The binder covered a largely helical patch on a PTS EIIA type-2 domain-containing protein from Nitrospirota. Leucines, isoleucines, an alanine and a proline gave this patch its nonpolar surface, and several arginines and lysines gave it positive charge.

Target sequence: MTTIRDLLQDELVIENITANDKMGVLREFAGLLAETGRVRDREELIRVLLERESLGSTGIGDGIAIPHGKLRPLSEMIVAFGRSRDGVDFQSIDHKPAYLFFLILTPVDKPGDHLKTLARVSRILKNPALRNDLRHAADRKELQRLICEEDGKYPQR

The starting design was a four-helix minibinder of 63 residues: MTPEEREERRDALAAQGLIPYVKKIKDGEMTFEEAAAEGRKINPEMTEEEHIDLFKELLEELQ

Structure prediction before any mutation:
Amino acid sequence: MTTIRDLLQDELVIENITANDKMGVLREFAGLLAETGRVRDREELIRVLLERESLGSTGIGDGIAIPHGKLRPLSEMIVAFGRSRDGVDFQSIDHKPAYLFFLILTPVDKPGDHLKTLARVSRILKNPALRNDLRHAADRKELQRLICEEDGKYPQR
Amino acid sequence: MTPEEREERRDALAAQGLIPYVKKIKDGEMTFEEAAAEGRKINPEMTEEEHIDLFKELLEELQ
């Protein structure tokens, strides 16, 4: 199984999300993935993410959101991260703003990898010291370093 | 199931926003079958039985 460290490349980290609502956050991620060549059809990506959100918010509380979806043209999983310094009304289940965002896109034929990656991201973000450090990190490199170091503390598969 | 595997399943449900369904089951507001039907909308590749097993495990942990 591929680790968060292997998947989360520097160019897939947004240092500061400027959007102030759910749609805006999803558009910022879709734009990033289109600009970096990870996703060809930006509008399809947005549709897939919105369909998933319609089943229940991926803003899971404690300042965390994990927007995710399964996308047919993908051959490999995509993990992206973004931090909002100001917070976003993401309609989270605890009714508080979200500040830390992991986007997870999975090929439709790898459902086991999807669940394992979601679990891994959730586990990493349960650490309140990490959440605090991510919210105060200076730049993209620090964000990536903090995530990858925390990921490295857990047993592999 | 190992304790690590159980924690992983809990973390996956949390990441998908499904923990509130466990609380609804505990409170009698939702049956296991109803929660599994909602979970299958999100994870259609998992069976009803697989969803019910996960919800039962999580409910056991809350007690």
């Amino acid at each position: 199984m591929t680790t968060i460290r292997d998947l989360l490349q520097d160019e897939l980290v947004i240092e500061n999300i400027t959007a102030n609502d759910k749609m805006g956050v999803l558009r910022e991620f879709a734009g990033l993935l289109a600009e970096t060549g990870r996703v060809r059809d930006r509008e399809e990506l947005i549709r897939v993410l919105l369909e998933r959100e319609s089943l229940g918010s991926t803003g899971i509380g404690d300042g965390i959101a994990i927007p995710h979806g399964k996308l047919r043209p993908l051959s490999e999983m995509i993990v992206a991260f973004g931090r909002s310094r100001d917070g976003v009304d993401f309609q989270s289940i605890d009714h508080k703003p979200a500040y830390l965002f992991f986007l997870i896109l999975t090929p439709v034929d790898k459902p086991g990898d999807h669940l394992k990656t979601l679990a891994r991201v959730s586990r990493i973000l349960k650490n309140p010291a990490l959440r605090n450090d991510l919210r105060h990190a200076a730049d993209r490199k620090e964000l990536q370093r903090l995530i990858c170091e925390e990921d490295g503390k857990y047993p592999q598969r | 199931m190992t304790p690590e595997e159980r924690e992983e399943r809990r973390d996956a449900l949390a990441a998908q926003g499904l923990i509130p369904y466990v609380k609804k089951i505990k409170d009698g507001e939702m049956t296991f079958e109803e929660a599994a039907a909602e979970g299958r909308k999100i994870n259609p590749e998992m069976t009803e039985e697989e969803h019910i097993d996960l919800f039962k495990e999580l409910l056991e942990e809350l007690q």

Its first helix lay against target Leu118 and Ala119 and formed salt bridges with target Lys126. The second helix met target Ile93, the third met target Arg52 and Leu55, and the following loop reached target Lys70, Pro111 and Leu115. All structures and binding changes here were computed by a predictive model, and none was measured. Each step edited the best design so far, called the parent.

The predicted outcome of the first step, A12R+K56E, was a large loss of binding. Binder Ala12 had rested against target Ala119, while binder Lys56 had no stable contact. The variant could not be placed reliably on the target, perhaps because a long cation suited neither the close fit nor the basic surroundings.

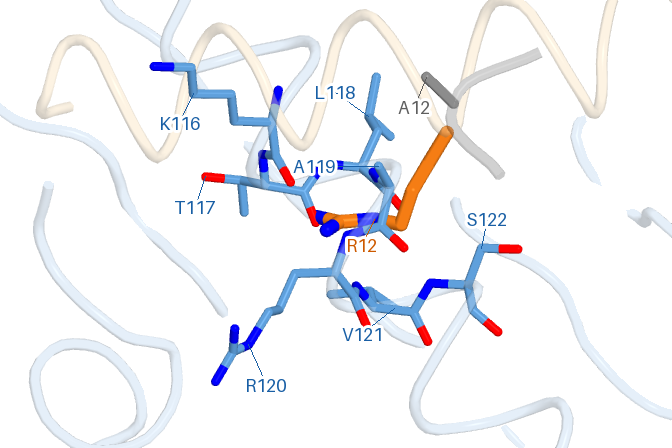
A12R laid onto the parent's pose near target Lys116, Ala119 and Arg120, with the old side chain gray, the new one orange and target residues blue. Here and below, any dashes link polar atoms that lie close in one sampled model; the text counts only contacts that most of the models share.

Carrying A12M+Q16F, the binder was expected to attach far less firmly. Binder Gln16 had made a backbone hydrogen bond with target Arg52 and leaned on target Leu118. Both edits added bulk to the contact face of the first helix, and no dependable binding mode emerged to show which mattered.

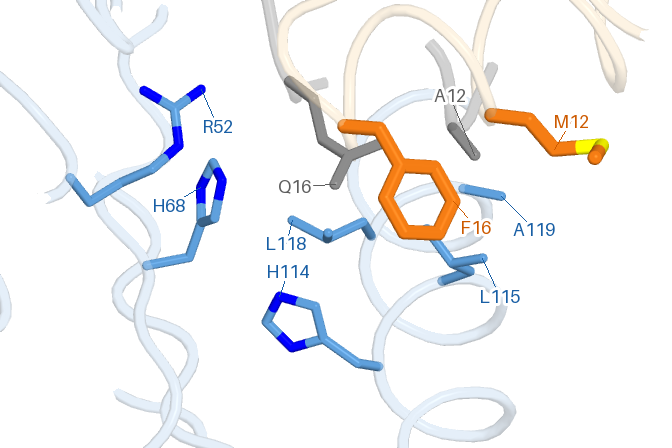
A12M+Q16F laid onto the parent's pose, with target Arg52, His68, Leu118 and Ala119.

For predicted binding, D11T+E45D was strongly detrimental. Binder Asp11 had paired with target Lys126 and touched target Ala119 and Arg123, while binder Glu45 had paired with target Lys70. The new complex was uncertain, but removing one carboxylate and shortening the other's reach plausibly undermined both salt bridges.

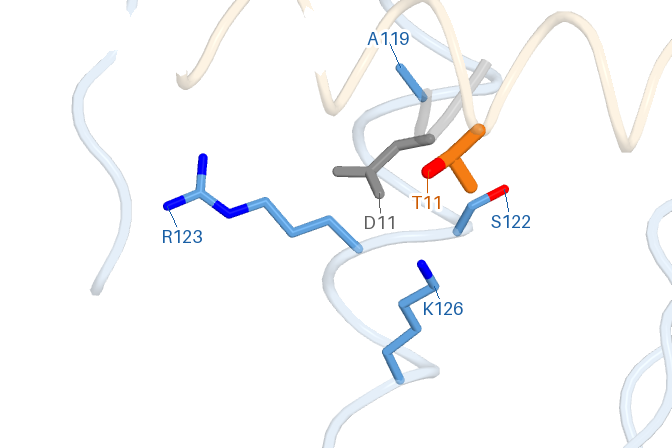
D11T beside target Ala119, Ser122, Arg123 and Lys126.

Had A12D+K41L been adopted, the target would have been held more weakly, according to the prediction. Binder Lys41 had lain against target Leu55, a contact leucine might in principle have kept. Aspartate at position 12, however, would have put a charge against the methyl group of target Ala119. With no trustworthy placement, this explanation remained an inference.

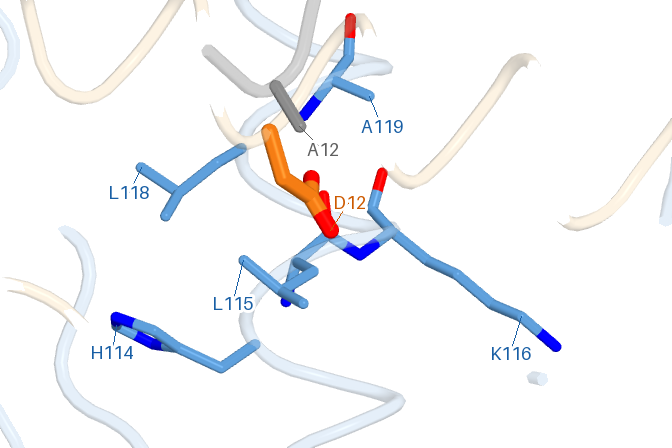
A12D laid onto the parent's pose near target Leu115, Leu118 and Ala119.

Against the target, the E8L+N43M form was predicted to perform far worse than the parent. Binder Glu8 had only grazed target Lys116 and Ala119, as binder Asn43 had grazed target Leu115. These faint contacts did not explain why the variant found no clear seat, although losing an acid near basic residues may have contributed.

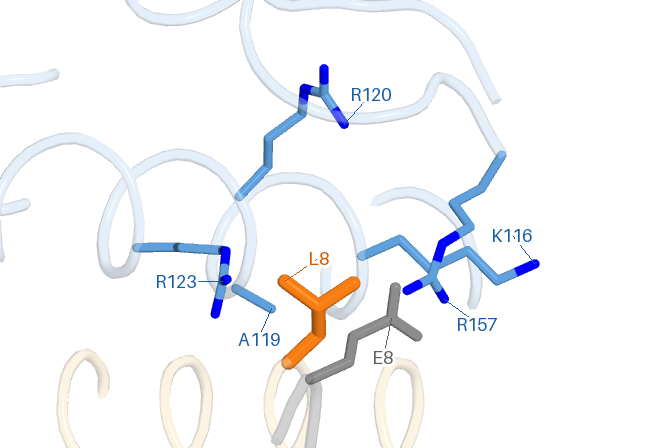
E8L among target Lys116, Ala119, Arg120, Arg123 and Arg157.

The computed effect of A14I+E57D on affinity was highly beneficial, and this variant became the parent. Binder Ile14, like the alanine before it, only brushed target Ile60 and Ser122, and position 57 still made no lasting contact. Elsewhere, binder Gln16 gained contact with target His68 and binder Ile19 with target Ile93, while binder Lys41 eased away from target Leu55. The binder may have settled a little differently, but neither edit could be credited alone.

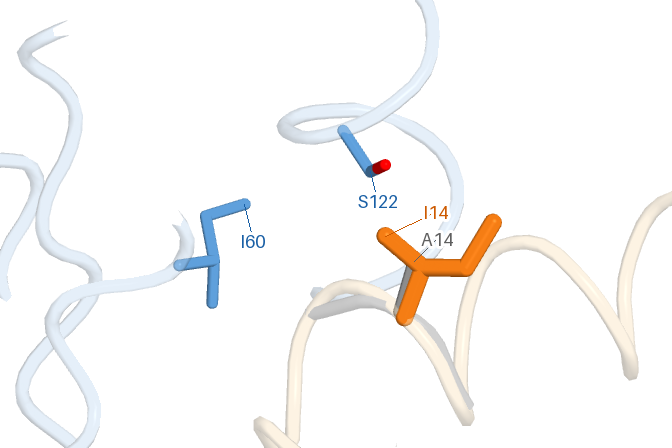
A14I beside target Ile60 and Ser122.

The modelled outcome of E7R+E45F was a steep loss of binding. In the parent, binder Glu7 paired with target Arg123 and binder Glu45 with target Lys70. The edits reversed one charge and erased the other, which probably explained the lack of a convincing complex.

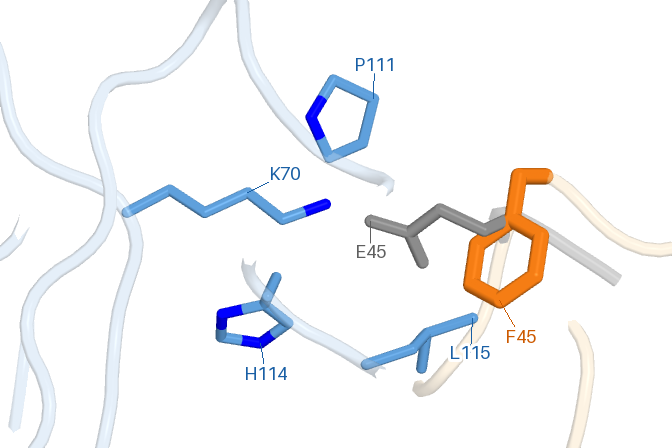
E45F laid onto the parent's pose near target Lys70, Pro111 and Leu115.

With E4D+P44I, the binder was predicted to attach much less firmly. Binder Asp4 gained packing and a backbone hydrogen bond with target Arg157, but the parent's salt bridge from binder Glu8 to that arginine disappeared. Position 44 remained at the fringe of target Lys70. The new contact may have displaced a more valuable one, or the loop may have needed its rigid proline.

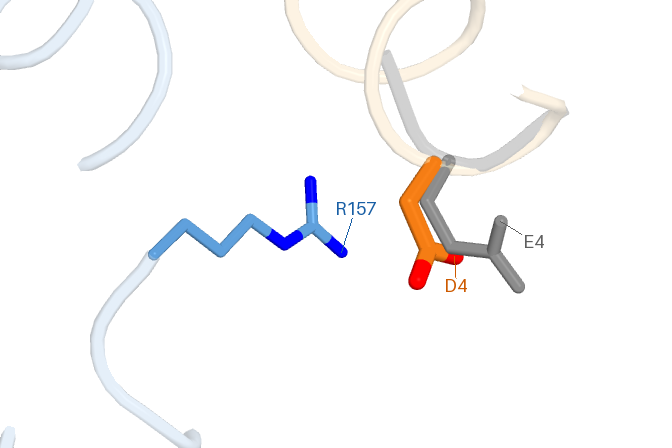
E4D beside target Arg157.

For binding as modelled, I14E+E45D was detrimental. Binder Glu14 formed a new salt bridge with target Lys126, whereas Asp45, one methylene shorter than glutamate, lost target Lys70 and Leu115 and kept only Pro111. Binder Lys41 regained target Leu55, and binder Ile19 left target Ile93. The gains apparently did not repay the losses.

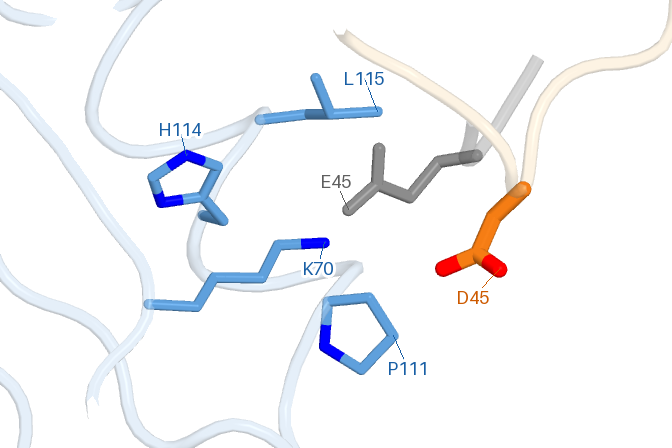
E45D with target Lys70, Pro111 and Leu115.

Adopting G17Y+E45Y would have meant a far weaker predicted hold on the target. Binder Gly17 sat in a loop close to target Ser57 and Ile60, where tyrosine might have been too bulky or strained the turn. Tyrosine at position 45 offered target Lys70 no countercharge. The variant's position on the target was unresolved.

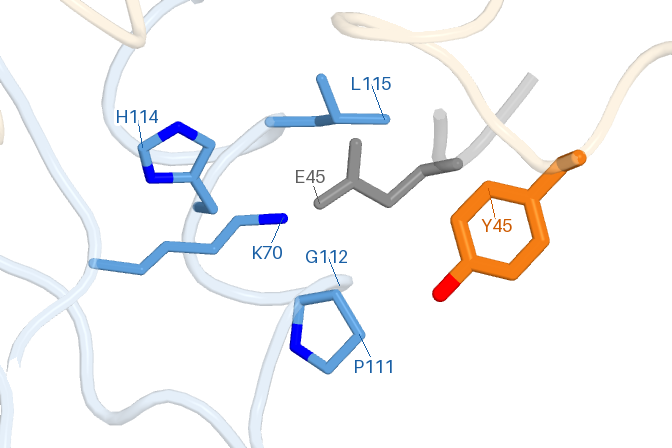
E45Y laid onto the parent's pose near target Lys70, Pro111 and Leu115.

The I14L+K41R form performed far worse than the parent in predicted binding. Both edits were conservative, and both positions had made only glancing contact, binder Ile14 with target Ile60 and Ser122 and binder Lys41 with target Leu55. The contacts did not explain the loss of a well-defined complex.

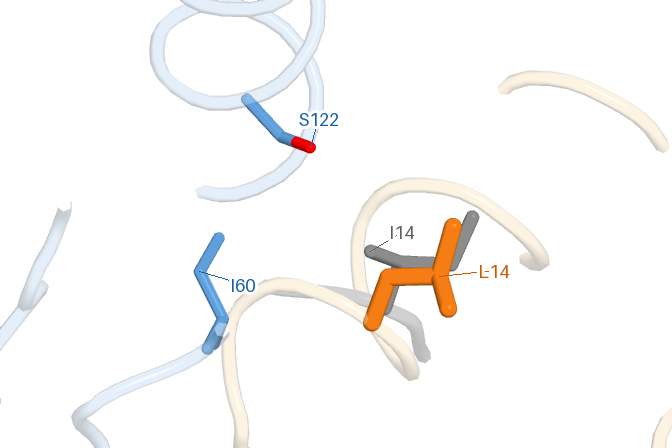
I14L beside target Ile60 and Ser122.

The expected effect of E4D+E45K on affinity was severely detrimental. Binder Glu4 had scarcely reached target Arg157, but binder Glu45 had been the partner of target Lys70. No reliable arrangement was found, consistent with an attraction having become a repulsion between two lysines.

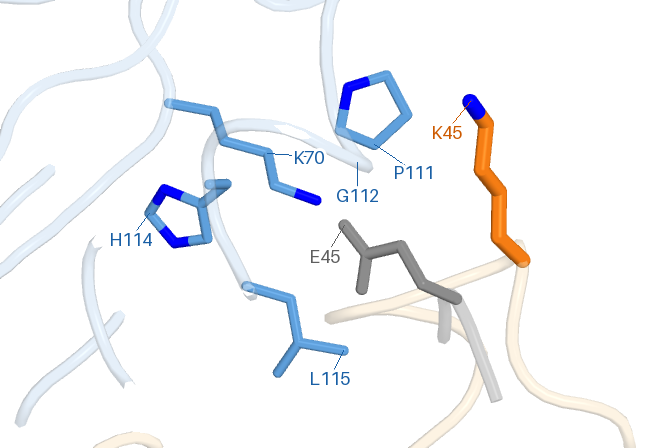
E45K with target Lys70, Pro111 and Leu115.

The outcome of I14M+I19Y was a large predicted loss of binding. Binder Met14 skimmed target Ile60 and Ser122 much as isoleucine had, but Tyr19 gave up the contact with target Ile93, and binder Glu8 lost its salt bridge to target Arg157. The larger ring may have fitted poorly where two aliphatic side chains had met.

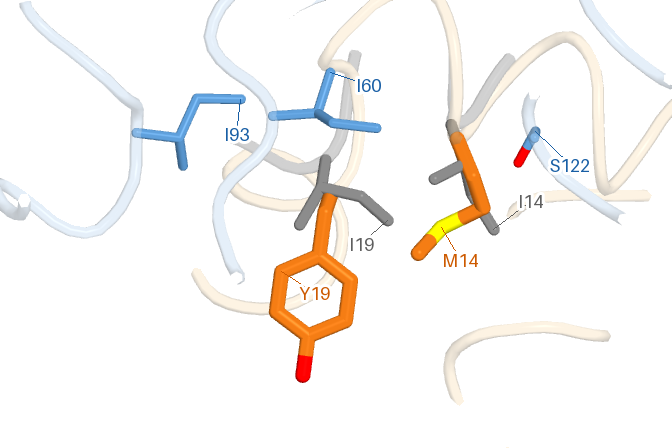
I14M+I19Y with target Ile60, Ile93 and Ser122.

Carrying A12S+E45M, the binder was expected to attach far less firmly. Binder Ala12 had nestled against target Leu115 and Ala119, a nonpolar setting where even a small hydroxyl could be costly. Methionine at position 45 kept roughly the length of glutamate without its charge for target Lys70. The complex was too uncertain to yield new contacts.

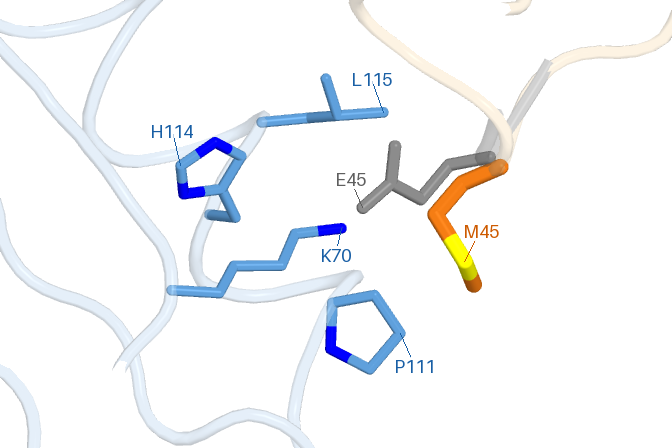
E45M laid onto the parent's pose near target Lys70, Pro111 and Leu115.

For computed binding, Y21M+E45R was very harmful. Binder Tyr21 had only lightly touched target Leu55, so the likelier cause was the arginine, which would have set like charges together at target Lys70. Again no binding mode could be assigned with confidence.

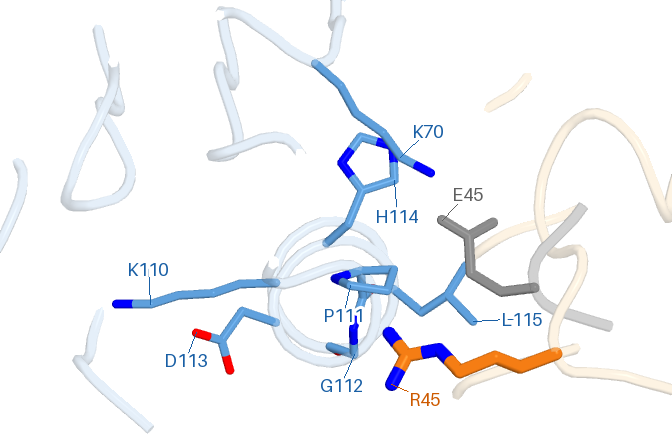
E45R laid onto the parent's pose near target Lys70, Lys110, Pro111 and Leu115.

With P20I+K41M, the target was predicted to be held more tightly, and both edits passed into the parent. Binder Ile20 kept the proline's contact with target Ile93, although binder Ile19 lost its own. Binder Met41 settled against target Leu55, and binder Tyr21 gained a hydrogen bond to that leucine's backbone. A flexible, uncharged chain plausibly suited the leucine better than lysine had, though the step did not separate the two edits.

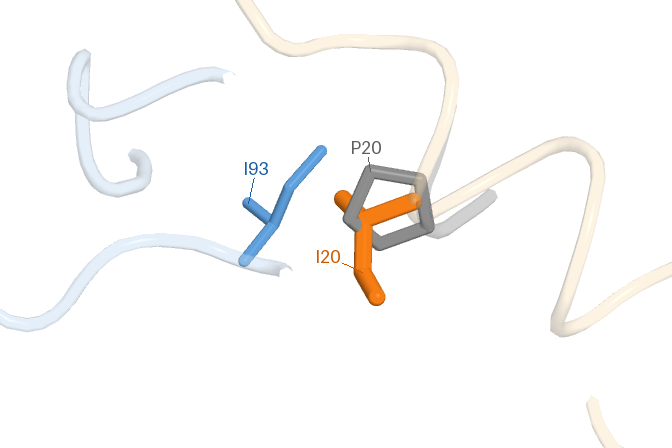
P20I beside target Ile93.

Against the target, the M41E+E45V form was predicted to fare far worse than the parent. Binder Glu41 hardly reached target Leu55. Binder Val45 lay against target Pro111 and Leu115 but could not pair with Lys70, and the bridge from binder Glu8 to target Arg157 also vanished. Nonpolar contact at position 45 seemed unable to offset these losses.

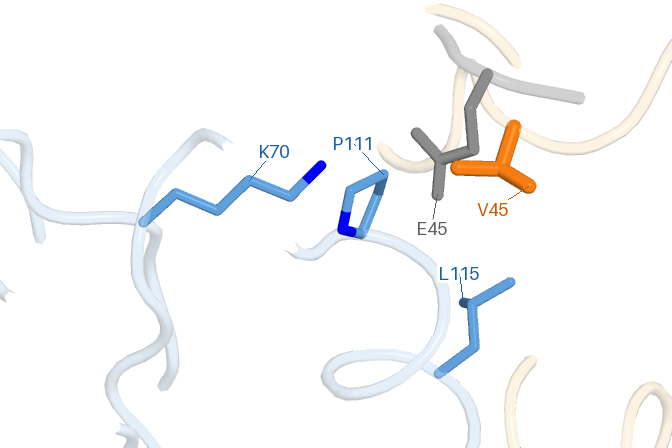
E45V with target Lys70, Pro111 and Leu115.

The predicted effect of A15Y+E45Q on affinity was strongly detrimental. Binder Ala15 had fitted against target Leu118, probably leaving little room for a ring, and glutamine kept the shape of binder Glu45 without its charge. Either edit might have accounted for the poorly defined complex.

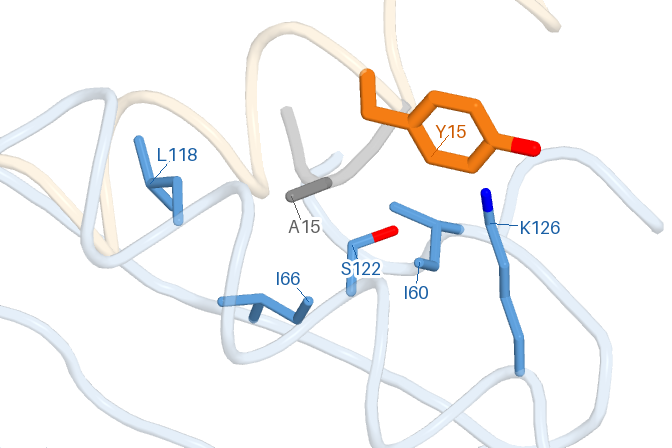
A15Y laid onto the parent's pose among target Ile60, Ile66, Leu118 and Ser122.

The best design overall carried A14I+P20I+K41M+E57D. Its interface was modelled with confidence, and its predicted binding was far better than that of the starting design.

Final sequence: MTPEEREERRDALIAQGLIIYVKKIKDGEMTFEEAAAEGRMINPEMTEEEHIDLFKDLLEELQ

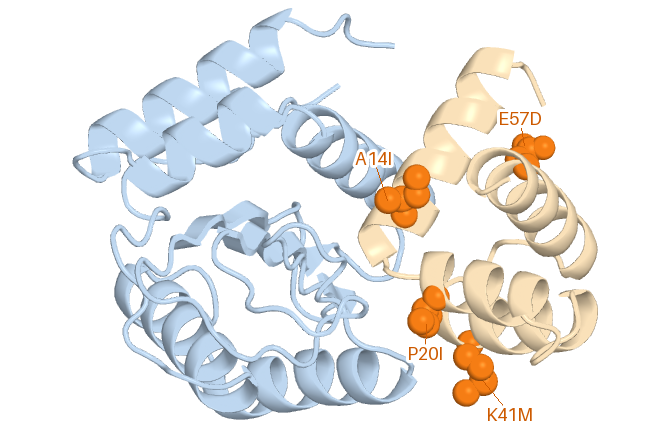
The final complex, with the target pale blue, the binder pale orange and the side chains that differ from the start as orange spheres.

The predictions favored a binder that met this target's basic residues with acids: binder Glu8 at target Arg157, Asp11 at target Arg123 and Lys126, and Glu45 at target Lys70. They favored small side chains at binder positions 12 and 15, against target Leu115, Leu118 and Ala119, with Gln16 reaching target Arg52 and His68. Larger nonpolar side chains completed the interface, with binder Ile20 on target Ile93 and binder Met41 and Ile42 on target Leu55, whose backbone was hydrogen-bonded to binder Tyr21. At position 14, designs with isoleucine outperformed those with alanine, leucine, methionine or glutamate, despite its slight contact.

Because the edits always came in pairs, these preferences were inferences about single positions. The most consistent concerned binder Glu45, since every variant that replaced it lost predicted binding, even with aspartate or glutamine. The predictions also disfavored designs that added bulk or polarity at the two contact alanines, or that removed or reversed a negative charge facing the target's lysines and arginines.